User: The target is a MarR family DNA-binding transcriptional regulator from Micrococcales: MLPNVDLETPTLKPCSIMDNPFTSDLTWLMHRAVQVLTNDFDAVCAEVGLKDMRDTLVLAVCGDGIDRTQIEIAETLGLDKTTLMSILDRLEKQEFLVRNTDPRNRRVRIPCTTPAGQSVLDEALSRRDERVSNTLSDFNEDEIGALRTQLWRIATAR

The starting binder is a 66-residue miniprotein: MSGLSPEEKREVAIERATERVVAVEPNGGKSPRLRIFAWIALLKMTPADLREVSSLVQERLAAQRQ

This is the structural model for those sequences.
């Protein structure tokens, strides 16, 4: 007698994630879920000529109407200085941002997103929304709402 | 923000985040640009800061419904 897919001997509960110790670890599951969504966002970035999600964060923070030094941008986004400089150099070479001089201190640069940079950011964000909607298409609105609420409760528990 | 105490910087960050989250509501959350602005303002907040922003947002949205 050959086992079939429907009769997997040690696990006869085919739809319950809580019956699988590997998949029941919430920290691991949340880590994997983040990786899937981040990979989707990075793929969208590549489609529009950006390297990854961090490019969109830099373009957004440099285009939100607040002038920030490079140190302040790094602090806002939680990026080390070397990583931020690499991103700024790349985006400036692509003409998606420019570094203006602070009139109060000519040694200080204020990175500012250009109209082209804003356009590519808007396109990336629009494609990201579509990609996330497709990834989550198996969930109904109540399930998504419950997920958001539960994740928010975890994020604010302390 | 130069010259502000750590507590004054925290208060500015709380107010900025509150304003940005409230701004998302009139579009039904459909503006990706407004959402990412709000997300960046919240990005490094502690759980306590997030709860304070949430409370302020609820107060302002309730006041708008009068």
């Amino acid at each position: 007698m050959l086992p079939n897919v429907d009769l997997e001997t040690p696990t006869l509960k085919p739809c319950s994630i809580m019956d699988n110790p590997f998949t029941s670890d919430l920290t691991w599951l949340m880590h994997r879920a983040v990786q899937v969504l981040t990979n989707d966002f990075d793929a969208v970035c590549a489609e529009v000529g950006l390297k990854d999600m961090r490019d969109t964060l830099v373009l957004a923070v440099c285009g939100d109407g607040i002038d920030r030094t490079q140190i302040e941008i790094a602090e806002t986004l939680g990026l080390d200085k070397t990583t931020l400089m690499s991103i700024l150099d790349r985006l400036e070479k692509q003409e998606f941002l420019v570094r203006n001089t602070d009139p109060r201190n000519r040694r200080v640069r204020i990175p500012c997103t250009t109209p082209a940079g804003q356009s590519v950011l808007d396109e990336a964000l629009s494609r990201r929304d579509e990609r996330v909607s497709n990834t989550l298409s198996d969930f109904n609105e109540d399930e998504i709402g419950a997920l958001r609420t539960q994740l928010w409760r975890i994020a604010t528990a302390r | 923000m130069s010259g502000l105490s750590p507590e004054e910087k925290r208060e500015v960050a709380i107010e900025r985040a509150t304003e940005r989250v409230v701004a998302v509501e009139p579009n039904g959350g459909k503006s990706p640009r407004l959402r990412i602005f709000a997300w960046i303002a919240l990005l490094k907040m502690t759980p306590a800061d997030l709860r304070e922003v949430s409370s302020l947002v609820q107060e302002r949205l309730a006041a708008q419904r009068q």

Where do they meet?

Expert: The binder's second helix lies across target L57, A60, V61, L77 and L125, its first approaches target D64 and I66, and its third meets target W152 and T156. All structures and binding effects here are computed, with no experimental test.

User: Taking the starting binder as the baseline, its I36 packs against target L57, A60 and L125. Is I36->K a predicted upgrade or downgrade?

Expert: A large downgrade, with no reliable binding pose. This hydrophobic patch probably cannot accommodate lysine's charge.

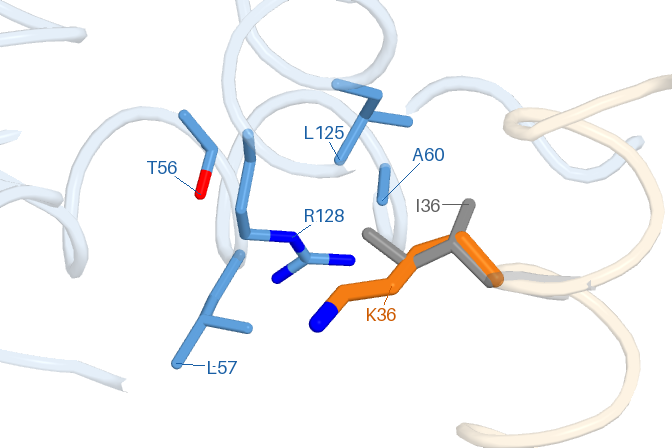
I36->K near target L57, A60 and L125, with the old side chain gray, the new one orange and target residues blue. In every panel, a dashed line is a polar contact in that particular model; the description keeps to bonds found in a majority of the models.

User: Binder R20 forms a salt bridge with target D64, near the like-charged R68. Does R20->Y loosen the predicted hold?

Expert: No, it is about the same. Tyrosine only grazes D64, while binder W39 picks up target M53. Relief from repulsion may offset the lost bridge.

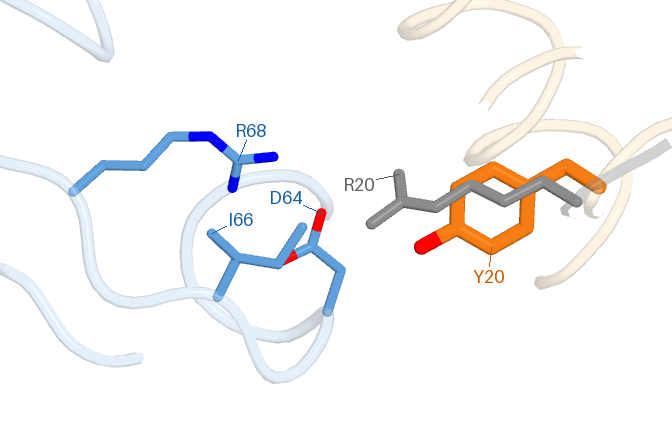
R20->Y near target D64, I66 and R68.

User: Binder P32 rests on target L125. How does P32->K affect the computed favourability of binding?

Expert: It falls sharply, and no dependable pose emerges. Proline may both shape the start of the second helix and supply a compact nonpolar contact.

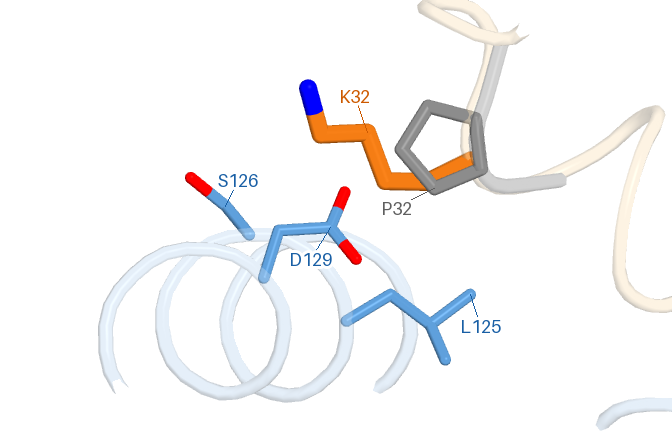
P32->K near target L125 and D129.

User: Binder L50 touches target W152 and T156. Does L50->F, together with P32->L at the L125 contact, enhance predicted binding?

Expert: No, it greatly reduces it, leaving the pose uncertain. Both residues remain nonpolar, so shape may matter, though either could be responsible.

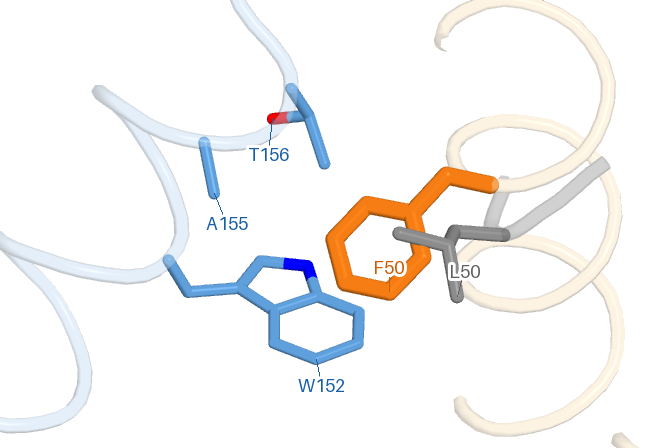
L50->F near target W152, A155 and T156.

User: Binder R16 lies against target I66, near R68, and binder P47 against target T156 and R158. My colleague expects R16->Y with P47->L to bind more poorly than the baseline. Do the predictions agree?

Expert: Yes, much more poorly. With no trustworthy pose, contacts cannot show which substitution is responsible.

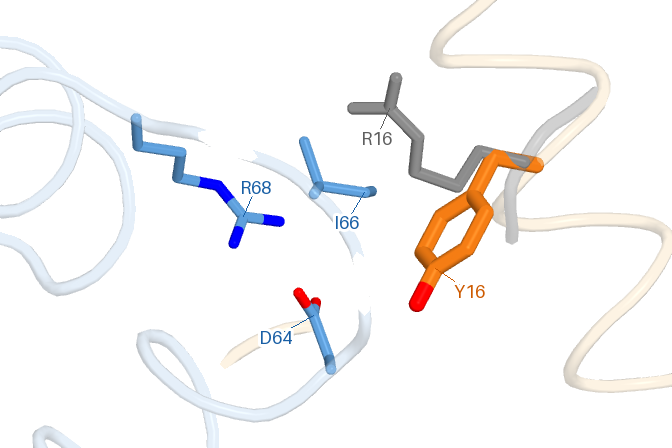
R16->Y, laid onto the earlier design's pose, near target D64, I66 and R68.

User: Binder R33 touches target Q118 and makes a salt bridge with D122. Is R33->Y a modelled upgrade or downgrade?

Expert: A downgrade. Tyrosine hydrogen-bonds to Q118 and packs against it and L121, which apparently cannot replace the charge pairing.

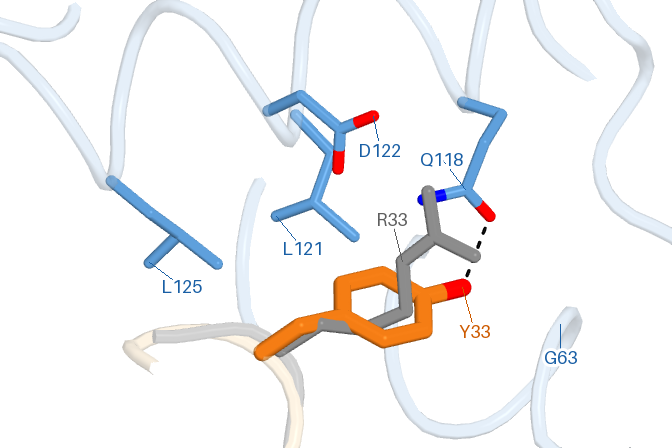
R33->Y near target Q118, L121 and D122.

User: Binder R51 packs on target T156 and hydrogen-bonds to the backbone of T156 and R158. Does R51->K weaken the predicted grip?

Expert: No, it barely changes. The packing stays, while those bonds disappear, as does one from binder K44 to target E75. The bonds at the target's tail seem dispensable.

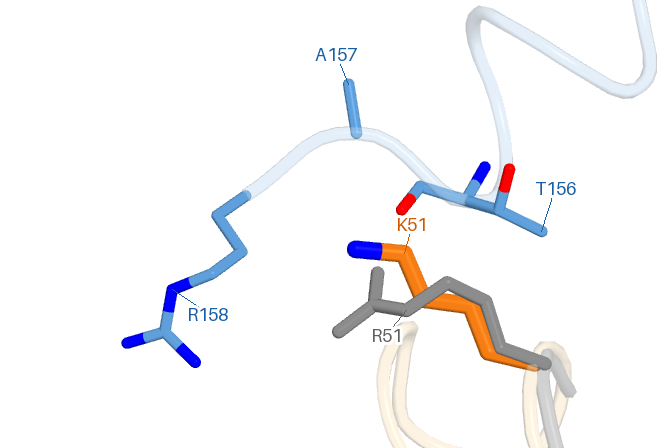
R51->K near target T156 and R158.

User: That K44, in a binder loop, bonds to the backbone of target E75. What does K44->R do to computed favourability?

Expert: It goes up, and this design becomes the baseline. Arginine keeps the bond and adds packing on target G78, probably because its broad, flat tip can lie against exposed backbone.

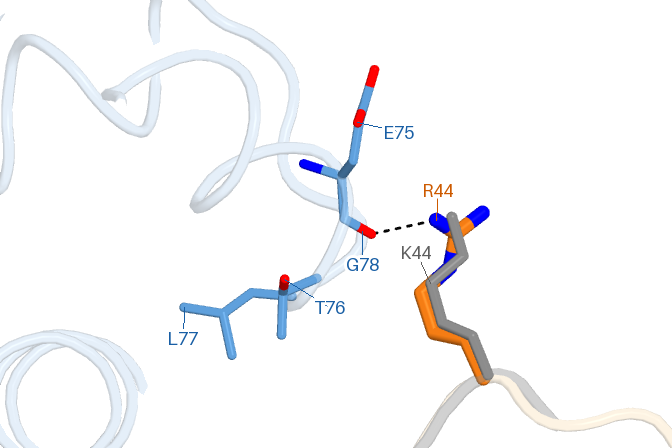
K44->R near target E75 and G78.

User: Binder F37 contacts target A60 and D64, and binder S54 just brushes target W152. Does F37->H with S54->H enhance predicted binding?

Expert: No, it is essentially unaltered, so neither is kept. H37 retains both contacts and H54 packs on W152, without evident net benefit.

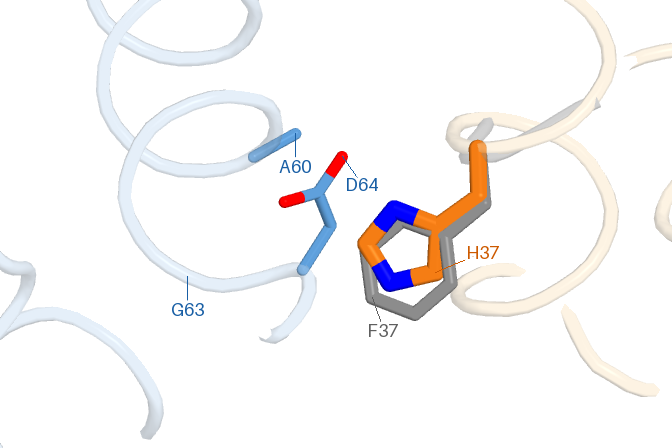
F37->H near target A60, G63 and D64.

User: Binder R20 pairs with target D64, and binder R44 meets target E75 and G78. Is my colleague right to expect poorer binding from R20->M with R44->M?

Expert: Yes, the prediction is far poorer, with no credible pose. Position 20 tolerated tyrosine, so losing R44's hydrogen bond is a plausible cause, but it is not isolated.

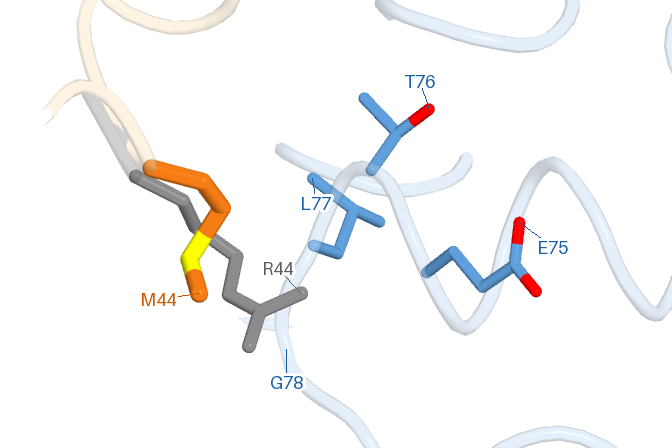
R44->M near target E75 and G78.

User: Binder L43 packs on target L77, and binder R33 meets target Q118 and D122. Is R33->W with L43->R a predicted upgrade or downgrade?

Expert: A steep downgrade. W33 contacts Q118, L121 and D122, hydrogen-bonding to the last, and R43 bonds to L77's backbone. Binder W39 shifts from target F41 to L57, and binder I40 leaves target A60. The new bonds probably cannot repay the lost salt bridge and nonpolar packing.

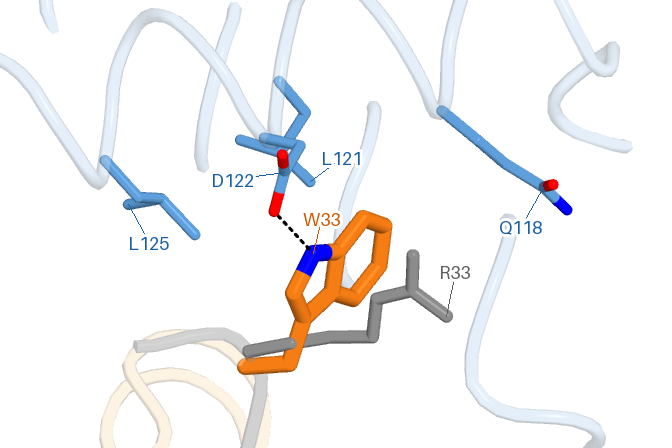
R33->W near target Q118, L121 and D122.

User: Binder M1 skims target E72. Does M1->K, plus R33->N at the D122 salt bridge, reduce the modelled hold?

Expert: Yes, severely, and the pose becomes unreliable. Short, neutral asparagine is the likelier cause, since M1 contributes little contact.

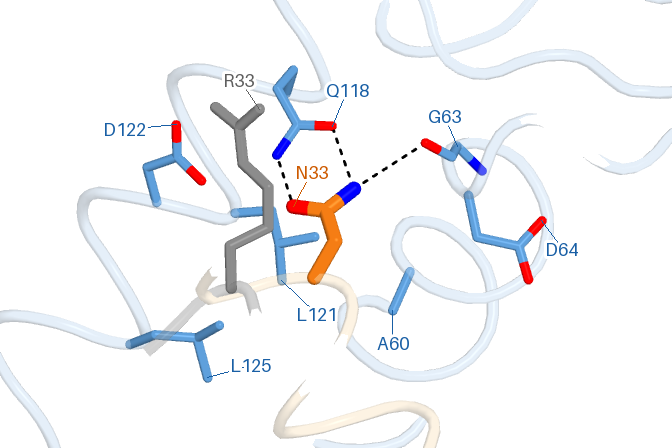
R33->N near target Q118 and D122.

User: Binder R35 forms a salt bridge with target D129, and binder L43 sits on target L77. How does R35->N with L43->I affect computed favourability?

Expert: It drops steeply. N35 has no lasting contact, and I43 only grazes target T76. Other contacts rearrange, including binder P32 leaving target L125. Losing both a charge pair and leucine's reach may unseat the helix.

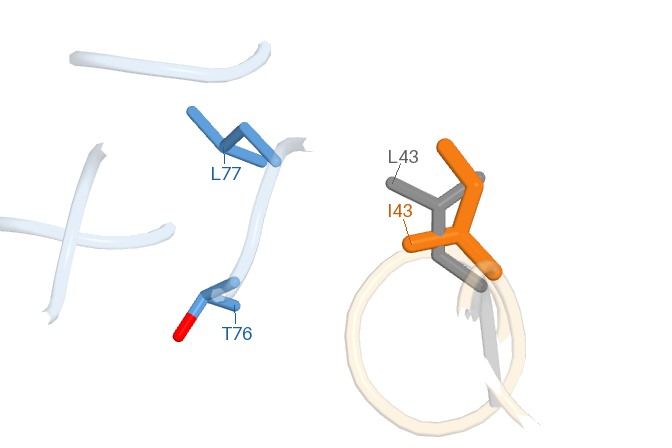
L43->I near target T76 and L77.

User: Does P32->E with R35->L enhance predicted binding, given that those binder positions meet target L125 and D129, respectively?

Expert: No, it strongly reduces it. E32 touches L125 but also the like-charged D129, while L35 makes no stable contact. Repulsion probably replaces attraction there.

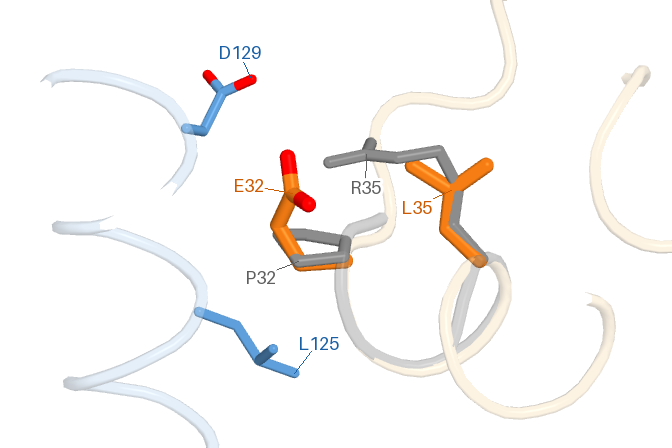
P32->E and R35->L near target L125 and D129.

User: My colleague expects poorer binding from R33->S with L50->W, at the binder's contacts with target Q118 and D122, and with W152 and T156. Is that the prediction?

Expert: Yes, by a wide margin. S33 hydrogen-bonds to Q118 and D122, and W50 adds target A155, but binder I40 loses target A60. The missing charge or the added bulk could be responsible.

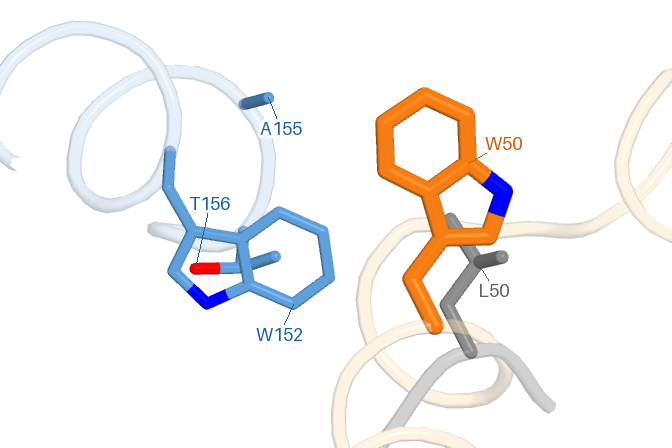
L50->W near target W152, A155 and T156.

User: Binder L42 has no consistent target contact. Is L42->M a computed upgrade or downgrade?

Expert: Neither; a sideways move, and it is not kept. Methionine also stays clear of the target, although binder P32 gains contact with target D129.

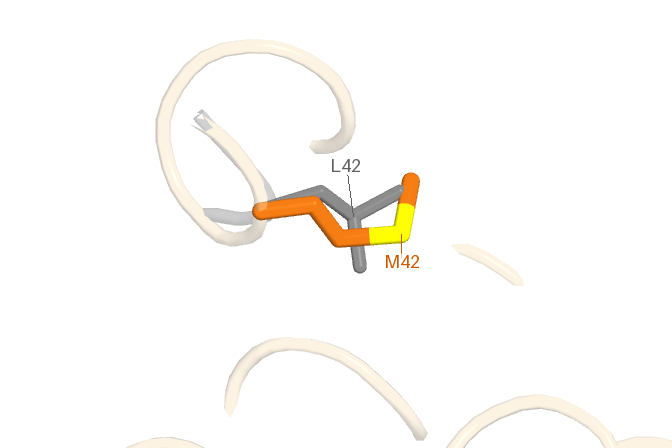
L42->M, with no target residue close enough to draw.

User: Binder P26 also lacks a steady contact, while binder F37 touches target A60 and D64. Does P26->N with F37->H loosen the predicted hold?

Expert: No, it becomes firmer, and both join R44 in the baseline. N26 stays off the target, H37 keeps the same partners, and binder I36 gains target T56. Histidine may suit the acidic D64, and removing proline may relax the first helix's end, but the contacts do not settle which matters.

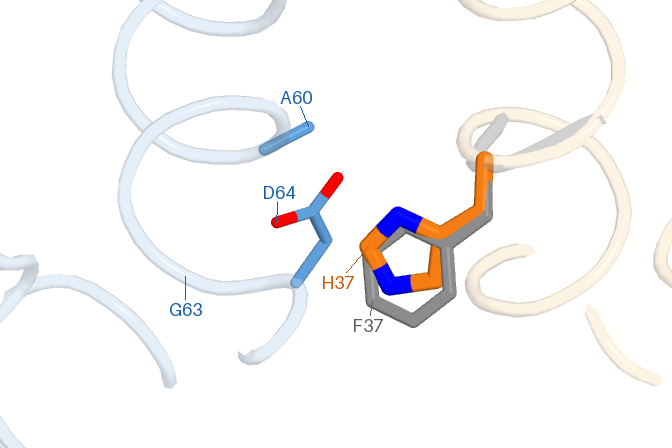
F37->H near target A60, G63 and D64.

User: How does P32->D, at the binder's contact with target L125, affect computed favourability?

Expert: It goes down. Aspartate still touches L125 but sits near the like-charged D129, and binder I36 loses target T56. Repulsion may compound the loss of proline's shape.

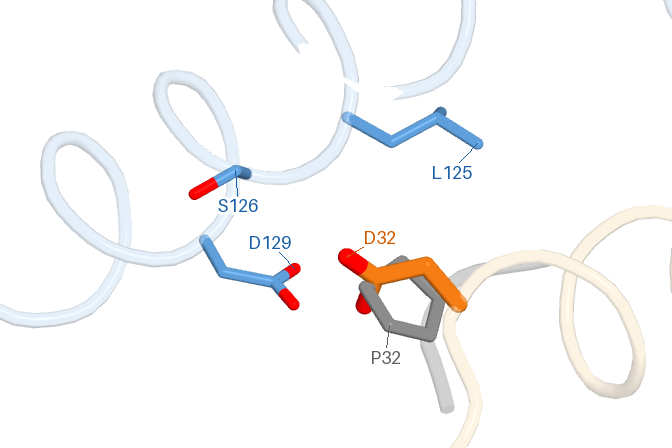
P32->D near target L125 and D129.

User: Binder R44 bonds to the backbone of target E75 and lies on G78. Does R44->F enhance predicted binding?

Expert: No, it reduces it. Phenylalanine packs on target L77 and G78 but cannot donate the bond, and binder I40 and L43 lose target A60 and L77, respectively. Packing alone seems insufficient here.

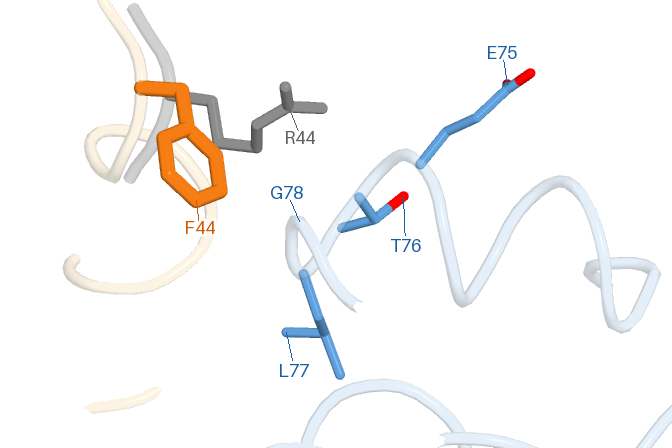
R44->F near target E75, L77 and G78.

User: Which design is best overall, and what does this target want?

Expert: The design carrying P26->N, F37->H and K44->R, which is predicted to bind far better than the start, with a confidently modelled interface: MSGLSPEEKREVAIERATERVVAVENNGGKSPRLRIHAWIALLRMTPADLREVSSLVQERLAAQRQ

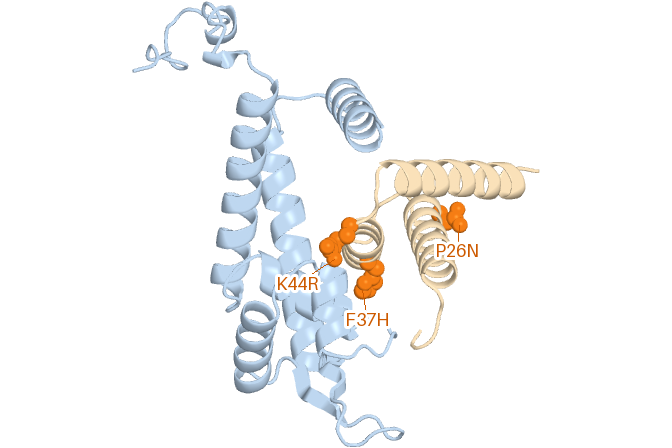
The final complex, with the target pale blue, the binder pale orange and side chains that differ from the start as orange spheres.

The predictions favor a nonpolar center, with binder I36, I40 and L43 covering target L57, A60, V61 and L77, and binder P32 against target L125. Around it, they favor arginines at binder 33 and 35 for target D122 and D129, and at 44 for the backbone of target E75 and G78. Binder H37 fits beside target D64, though its benefit is inseparable from N26's. Binder P47 and L50 cover the region around target T156, while positions 20, 42 and 51 each tolerate a replacement.

The predictions argue against lysine at binder 36, replacing P32, and trading R33 or R44 for neutral residues, even ones that add contacts. The case for keeping R35, L43, P47 and L50 is less certain, since they change only in paired substitutions.